The target was the UPF0146 protein KIH01_02890, from Archaea.

Target sequence: MAEFIEARYCNARKIVEIGVGRQVGVAVKLAEKIRAEIILTDINPDYFKSIKTRSNVRLVVNDIFNPNWKLYEGADLIYSIRPNPEVQKQIIEVAFKSGADSLLKVLSDEWPETDNKYMRHEVVNYKGVILHLFLNTVRQKDSR

Starting nanobody, numbered sequentially along its chain: EVQLVESGGGLVQAGGSLRLSCVASGITISGLQLAWYRQPPGNERDWVATIVGSDTFYADSVKGRFTVSRDNAKNTLYLQMNSLEPEDTATYYCWDATDKIWGQGTLVTVSS

Backbone model:
């Protein structure tokens, strides 16, 4: 997952993880490899006690169902590892509203969905790992 | 230089109406994903409404009372706010989600 994000989002300015919990491996690897501001979020601040920080990493308590929109503004990617099904839908919606893409790694019996026609669902097999990418397809018009 | 400039804020009585405007310069707004956000005093910024193409999306708290629209000839985004409540008191910002640019904000105060 981290290698896929590095390859596709190496020029990102801002990346947000939803529900980091105790699974910090992707975030730590990203923070070492890319210059983006990386925001790690969870509703439970106790999970942050074990996380080693870098200058490009922020740890923020946030609930995706009551989002602090200042956290998501200007994000290029919002990603999550094994979010609950209701959280999956909310992440895709928050990404749309923020002008960001979303990337989900889910359980093998789960299929993330959206009714939003502006969020194109791509299923990515990256080195045997299945990832669900939702691309914001609203394109900037050529300036005239 | 791309700029978004909001106007139309002010003091209004509960149950009243206001129309906010966001004039864009340095960019053509047709086809962009545009939005209104609001920041109540002492609180975080909240999503209000989004427009992209002919499609509109609203926060549940404003659905049926607020209408987002644009006039491509005037390069202007609008927010029509009806049946205003004291909880609608906030600084309102236009947002270009495509270019990731904010306006300066316009203050709306709804008195009871």
């Amino acid at each position: 997952m981290a290698e896929f994000i590095e390859a596709r989002y190496c020029n990102a300015r801002k990346i947000v993880e939803i529900g980091v919990g105790r699974q910090v491996g992707v975030a730590v690897k990203l923070a070492e490899k890319i210059r983006a501001e990386i925001i790690l979020t969870d509703i439970n601040p106790d999970y942050f006690k074990s996380i080693k920080t870098r200058s490009n990493v922020r740890l923020v308590v946030n609930d995706i169902f009551n989002p602090n929109w200042k956290l998501y503004e200007g994000a290029d990617l919002i990603y999550s590892i094994r979010p609950n099904p209701e959280v999956q839908k909310q992440i895709i919606e928050v990404a749309f509203k923020s002008g960001a893409d979303s990337l989900l790694k889910v359980l093998s019996d789960e299929w993330p969905e959206t009714d939003n026609k502006y969020m194109r669902h791509e299923v990515v097999n990256y080195k045997g790992v299945i990832l669900h990418l939702f691309l914001n397809t609203v394109r900037q018009k050529d300036s005239r | 230089e791309v700029q978004l400039v909001e106007s139309g804020g002010g003091l209004v009585q509960a149950g009243g109406s206001l129309r906010l405007s966001c004039v864009a310069s340095g960019i053509t707004i047709s086809g962009l994903q545009l939005a209104w956000y609001r920041q109540p005093p002492g609180n975080e910024r909240d999503w209000v409404a989004t427009i992209v193409g002919s499609d509109t999306f609203y926060a549940d708290s404003v659905k049926g009372r607020f209408t987002v629209s644009r006039d491509n000839a005037k390069n202007t985004l609008y927010l029509q706010m009806n049946s205003l409540e004291p909880e609608d008191t906030a600084t309102y910002y236009c947002w270009d989600a495509t270019d990731k640019i904010w306006g300066q904000g316009t203050l709306v105060t709804v008195s009871s």

All structures and binding outcomes described here were computed predictions, with no experimental measurement behind them.

## Round 1: Thr98 to Ser

In the variant with binder Thr98 changed to Ser, predicted recognition of the target was intact. This CDR3 threonine had rested against the target's Arg139, whereas serine, a methyl group smaller, only grazed nearby Val138. The lost packing apparently mattered little, but with no gain the starting design remained the parent, the best design so far.

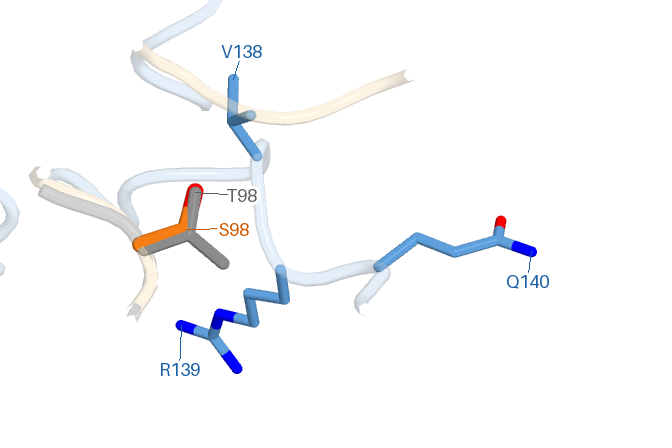
Thr98 to Ser near target Val138 and Arg139, with the old side chain gray, the new one orange and target residues blue. Each close-up shows one of several predicted models, with close polar atoms joined by dashes; some don't hold up in repeat predictions, and the text doesn't count them.

## Round 2: Phe57 to Tyr

Replacing binder Phe57 with Tyr had no expected effect on affinity. Both rings packed from CDR2 against Phe96, on a helix of the target. Tyrosine's extra hydroxyl found no hydrogen-bond partner on the target, so the contact was essentially the same, and Phe57 stayed.

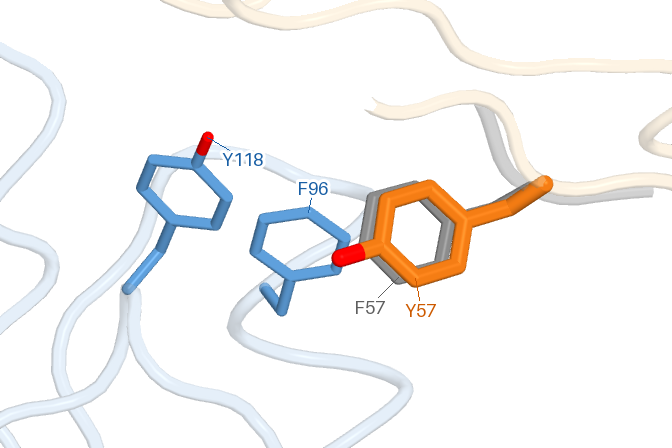
Phe57 to Tyr beside target Phe96 and Tyr118.

## Round 3: Phe57 to Leu

With binder Phe57 changed to Leu, the modelled complex strengthened. Leucine kept the position hydrophobic, but made only light contact with target Glu93 and Phe96, where the ring had packed against Phe96. These contacts did not explain the gain, though the result suggested that an aromatic ring was not required. Leu57 was carried forward.

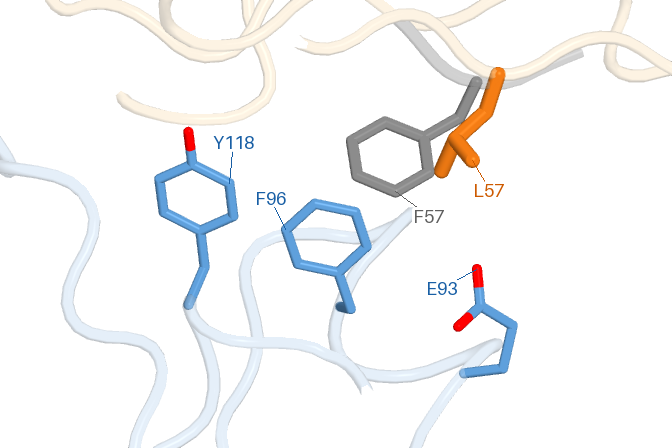
Phe57 to Leu with target Glu93, Phe96 and Tyr118.

## Round 4: Trp95 to Asn

In the binder's Trp95 to Asn variant, predicted recognition was far poorer. The CDR3 tryptophan had lain against target Glu73, and with the small, polar asparagine no reliable binding arrangement emerged. This parent may have depended on the large ring, but there were no new contacts from which to judge. Trp95 was kept.

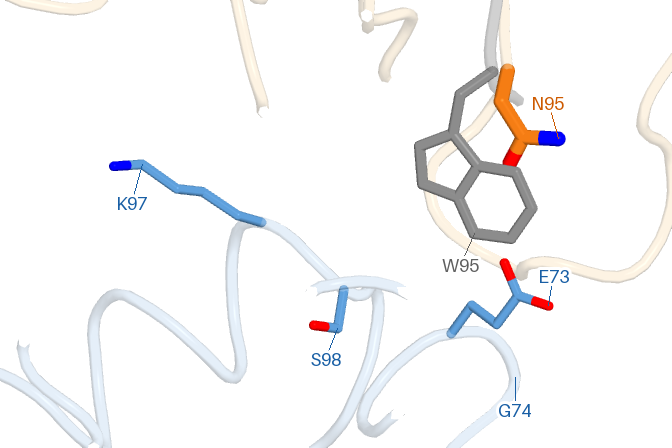
Trp95 to Asn, laid onto the earlier design's pose, near target Glu73 and Ser98.

## Round 5: Asp55 to Ala

The expected effect on affinity of binder Asp55 to Ala was severely detrimental. From CDR2, the aspartate had formed a salt bridge with Lys117 in a target loop, while hydrogen-bonding to and packing against neighboring Tyr118. Alanine has neither the charge nor the hydrogen-bonding side chain, which probably explained why the variant could not be placed on the target with confidence. The parent was unchanged.

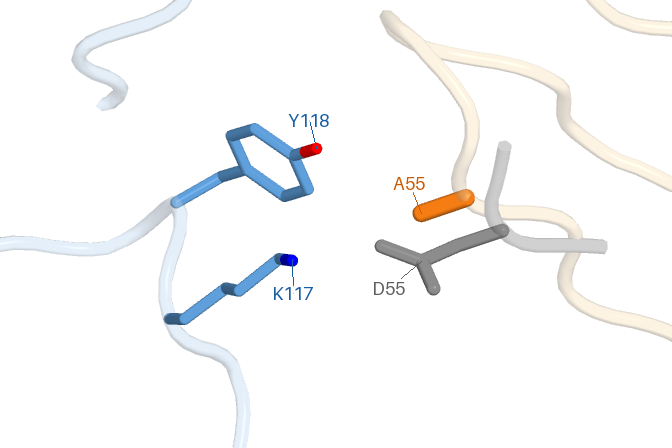
Asp55 to Ala beside target Lys117 and Tyr118.

## Round 6: Gly53 to Tyr and Ala97 to Val

Owing to binder Gly53 to Tyr together with Ala97 to Val, the predicted complex strengthened. In CDR2, glycine had scarcely reached target Tyr118, and tyrosine now packed against it. In CDR3, valine kept alanine's light contact with target Lys97, Ser98 and Gly99 and extended it to Phe96. Binder Val52 lost its backbone hydrogen bond to Tyr118. The added side-chain surface may have outweighed that loss, although neither replacement could be credited alone. Both entered the parent.

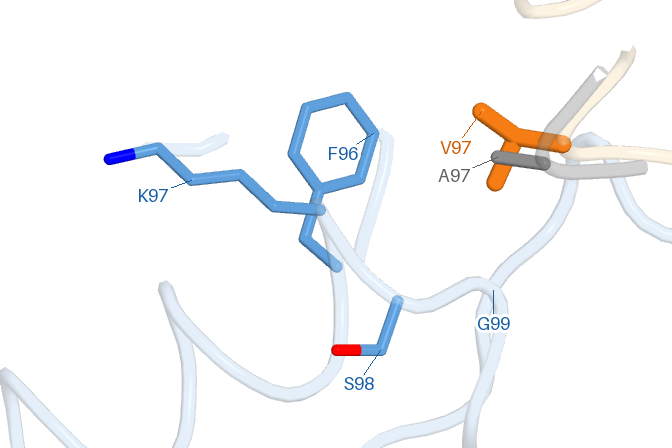
Ala97 to Val beside target Phe96, Lys97, Ser98 and Gly99.

## Round 7: Asp99 to Glu

With binder Asp99 changed to Glu, computed recognition of the target was poorer. Neither acid held a lasting contact with the target from this CDR3 position, so the contacts left the decline unexplained. The longer side chain might have affected the loop's shape. Asp99 stayed.

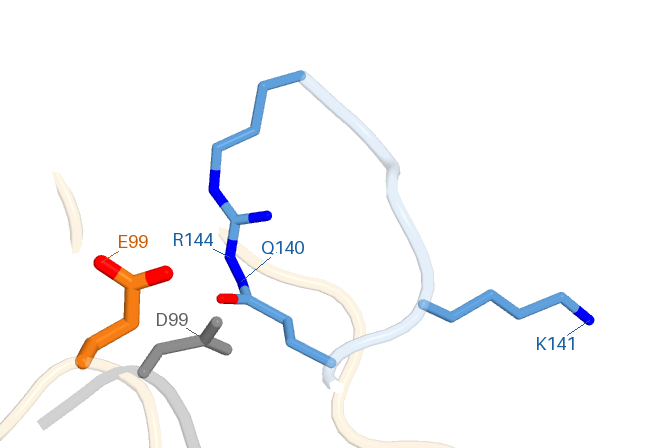
Asp99 to Glu with target Gln140, Lys141 and Arg144.

## Round 8: Lys100 to His

Binder Lys100 to His had a detrimental effect on predicted affinity. The CDR3 lysine had packed on target Gly74, hydrogen-bonded to the backbone of Gly74 and Ala75, and formed a salt bridge with Asp76. Histidine, shorter and mostly uncharged, kept only the packing. Elsewhere, binder Gln33 lost its contacts with target Asn136 and Val138, and binder Thr98 came away from Arg139. This acidic loop seemed to suit a long side chain with a positive tip, and Lys100 was retained.

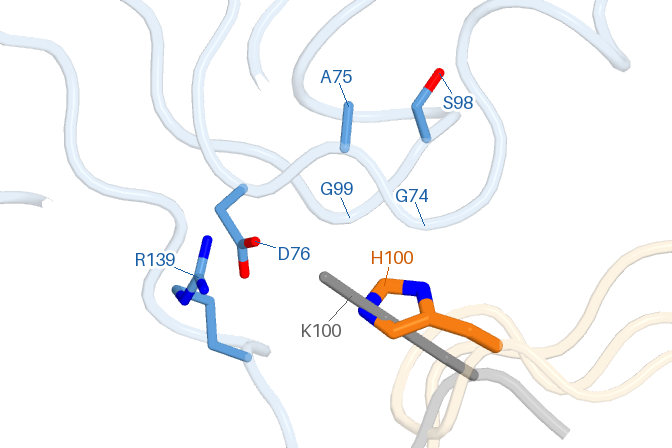
Lys100 to His near target Gly74, Ala75 and Asp76.

## Round 9: Gln33 to Val and Trp95 to Ser

With binder Gln33 changed to Val and Trp95 to Ser, the modelled complex weakened. In CDR1, valine preserved the packing on target Phe96 and Val138, but could not make glutamine's hydrogen bonds to Asn136 and the Phe96 backbone. Serine gave up tryptophan's packing on target Glu73 and Ser98.

The surroundings shifted too. Binder Tyr37 gained a hydrogen bond to the target's Lys97 backbone and binder Arg45 a salt bridge with Glu73, while binder Lys100 and Trp102 lost hydrogen bonds to the Ala75 backbone and Glu73, respectively. The cost could not be assigned to either replacement alone, and neither was kept.

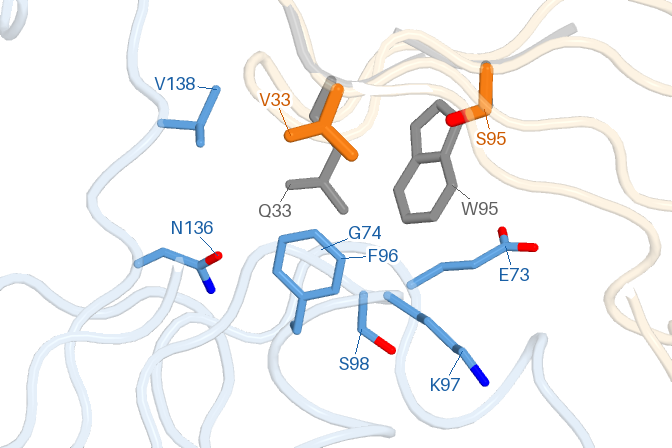
Gln33 to Val and Trp95 to Ser with target Glu73, Phe96, Ser98, Asn136 and Val138.

## Round 10: Tyr53 to Asp

In the binder's Tyr53 to Asp variant, predicted recognition was intact. Aspartate only brushed target Tyr118, where tyrosine had packed, but binder Val52 gained packing on target Phe96. Either that compensated or the ring at position 53 contributed little. The parent kept Tyr53.

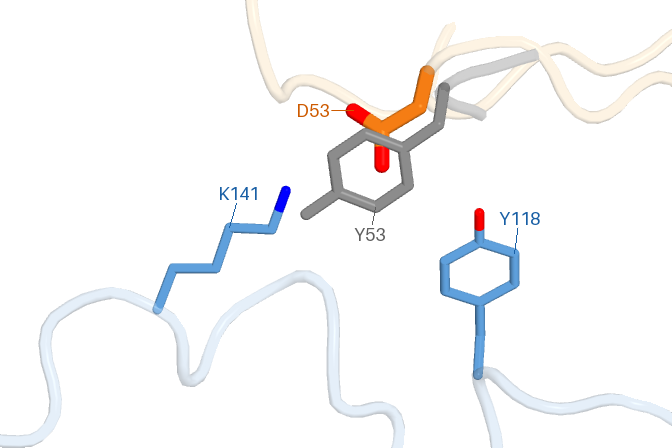
Tyr53 to Asp near target Tyr118 and Lys141.

## Round 11: Thr50 to Leu

No effect on affinity was expected from binder Thr50 to Leu. The larger, more hydrophobic leucine turned a glancing CDR2 contact with target Phe96 into proper packing. That suited an aromatic partner chemically, yet the extra contact brought no evident benefit, and Thr50 stayed.

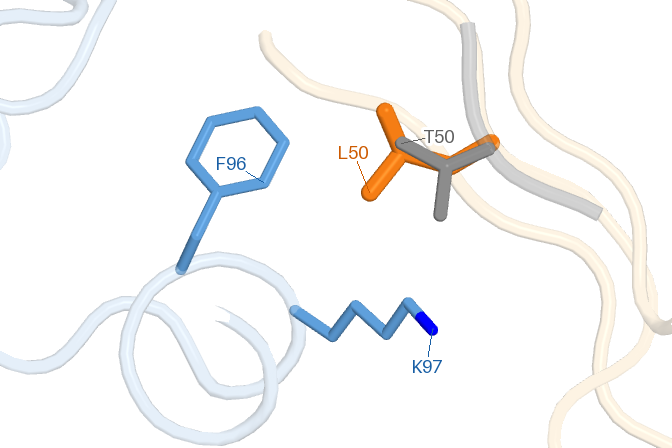
Thr50 to Leu beside target Phe96 and Lys97.

## Round 12: Tyr53 to Ile and Asp55 to Leu

Owing to the pair of binder replacements Tyr53 to Ile and Asp55 to Leu, the computed complex weakened. Isoleucine still packed on target Tyr118, and leucine packed on both Tyr118 and Phe96, but the salt bridge to Lys117 and the hydrogen bond to Tyr118 were gone. Given round 5, losing the aspartate was the likelier cause, perhaps cushioned by leucine's packing, although this pair did not isolate it. Neither was adopted.

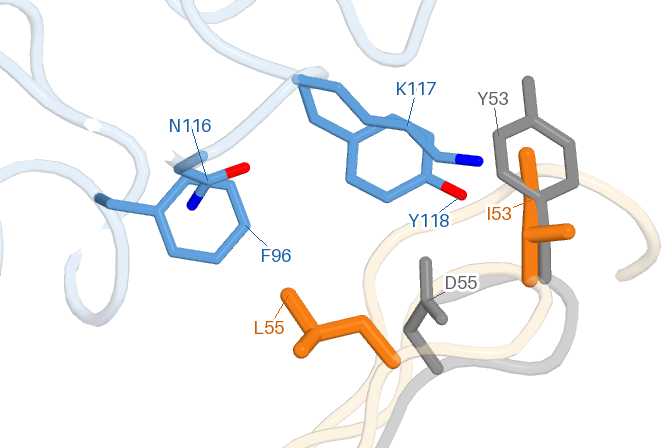
Tyr53 to Ile and Asp55 to Leu with target Phe96, Lys117 and Tyr118.

## Round 13: Val52 to Trp

With binder Val52 changed to Trp, predicted recognition was far poorer. The compact CDR2 valine had fitted against target Tyr118 and Val138, and the variant yielded no trustworthy model of the complex. Tryptophan was plausibly too bulky for that space. Val52 remained.

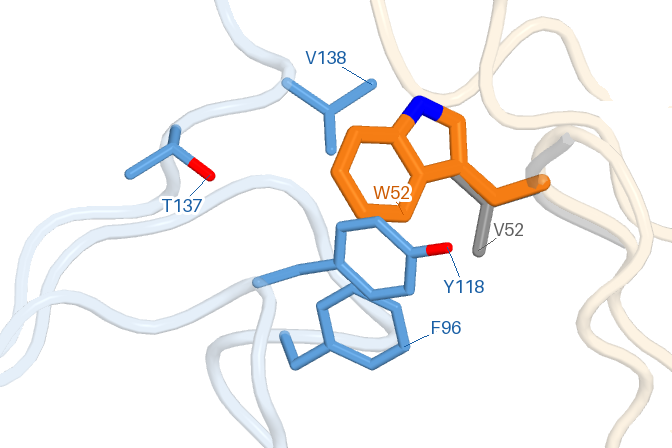
Val52 to Trp, laid onto the earlier design's pose, near target Phe96, Tyr118 and Val138.

## Round 14: Trp95 to Asn

On the current parent, the expected effect on affinity of binder Trp95 to Asn was beneficial. Asparagine made no stable target contact in place of tryptophan's packing on Glu73 and Ser98, so the gains lay elsewhere. Binder Tyr37 hydrogen-bonded to the target's Lys97 backbone, binder Arg45 formed a salt bridge with Glu73, and binder Lys100 hydrogen-bonded to the Gly99 backbone. Removing the ring may have let these neighbors settle against the target.

The same replacement had been very damaging in round 4. The parents differed only by Tyr53 and Val97, so one or both apparently changed what position 95 could accept. Asn95 was carried forward.

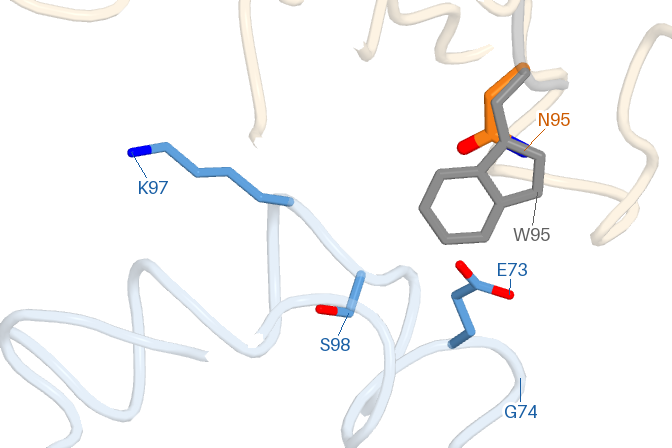
Trp95 to Asn with target Glu73, Gly74, Lys97 and Ser98.

## Round 15: Leu57 to Trp

Owing to binder Leu57 to Trp, the predicted complex strengthened. Leucine had by now come to pack on target Phe96, and tryptophan's broad ring reached both Phe96 and Tyr118. Binder Lys100 also switched its hydrogen bond from the backbone of target Gly99 to that of Gly74. Spanning both aromatic residues, which Phe, Tyr and Leu had not done, probably helped. Trp57 joined the parent.

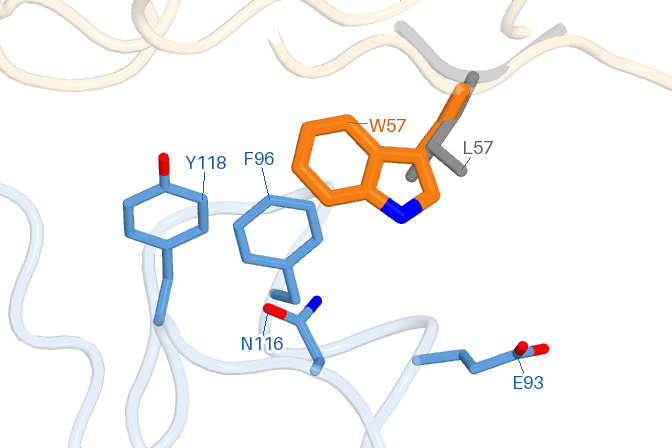
Leu57 to Trp beside target Phe96 and Tyr118.

## Round 16: Asp55 to Asn

In the binder's Asp55 to Asn variant, computed recognition was far poorer. Asparagine, nearly the same shape but neutral, kept the hydrogen bond and packing with target Tyr118 and lost the salt bridge to Lys117. Binder Val52 also lost packing on target Phe96. This close comparison pointed to the negative charge as the aspartate's main contribution, and Asp55 stayed.

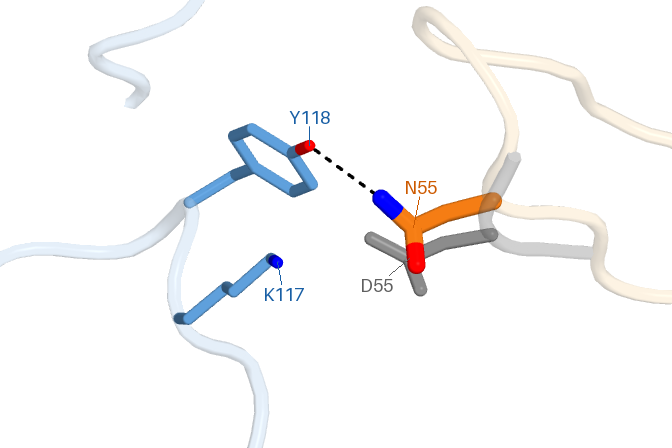
Asp55 to Asn beside target Lys117 and Tyr118.

## Round 17: Tyr53 to Leu and Asp55 to Ser

Together, binder Tyr53 to Leu and Asp55 to Ser were severely detrimental to predicted affinity. Both new residues packed on target Tyr118, but position 55 lost its hydrogen bond there and its salt bridge to Lys117, and binder Val52 again lost packing on target Phe96. The result fitted a need for charge at position 55, though a cost from Leu53 could not be excluded. Neither replacement was kept.

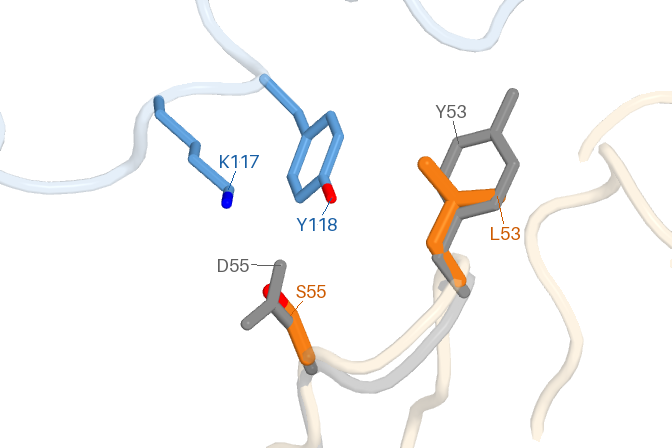
Tyr53 to Leu and Asp55 to Ser with target Lys117 and Tyr118.

## The final design

The best design was the parent from round 15, carrying Gly53 to Tyr, Phe57 to Trp, Trp95 to Asn and Ala97 to Val. It was predicted to bind far better than the starting nanobody, with a confidently modelled interface.

Final sequence: EVQLVESGGGLVQAGGSLRLSCVASGITISGLQLAWYRQPPGNERDWVATIVYSDTWYADSVKGRFTVSRDNAKNTLYLQMNSLEPEDTATYYCNDVTDKIWGQGTLVTVSS

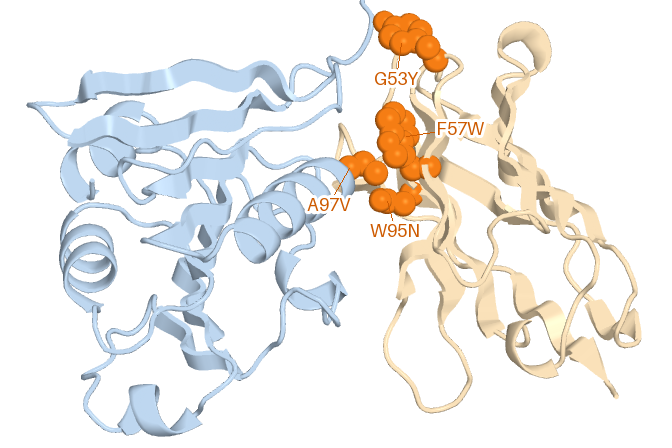
The final complex, with the target pale blue, the binder pale orange and side chains that differ from the start as orange spheres.

## What the predictions favored

The predictions most clearly favored charge pairing: binder Asp55 against target Lys117, and binder Lys100 against Asp76 and the nearby backbone. Every variant that neutralized position 55 fared worse, even when packing survived, and histidine was a poor substitute at 100.

On the target's Phe96, Tyr118 and Val138 patch, they favored a broad tryptophan at binder position 57 and a compact valine at 52, where tryptophan's bulk was best avoided. Positions 50, 53 and 98 tolerated some change. Binder Gln33 supplied hydrogen bonds to target Asn136 and the Phe96 backbone, though it was never tested alone. In the binder's framework, also untested, Tyr37 and Trp47 covered target Trp69, while Arg45 and Trp102 engaged Glu73.

In CDR3, the predictions favored Asp over Glu at position 99, and Asn at 95 only once Tyr53 and Val97 were present, so that replacement should not be assumed to help in another parent.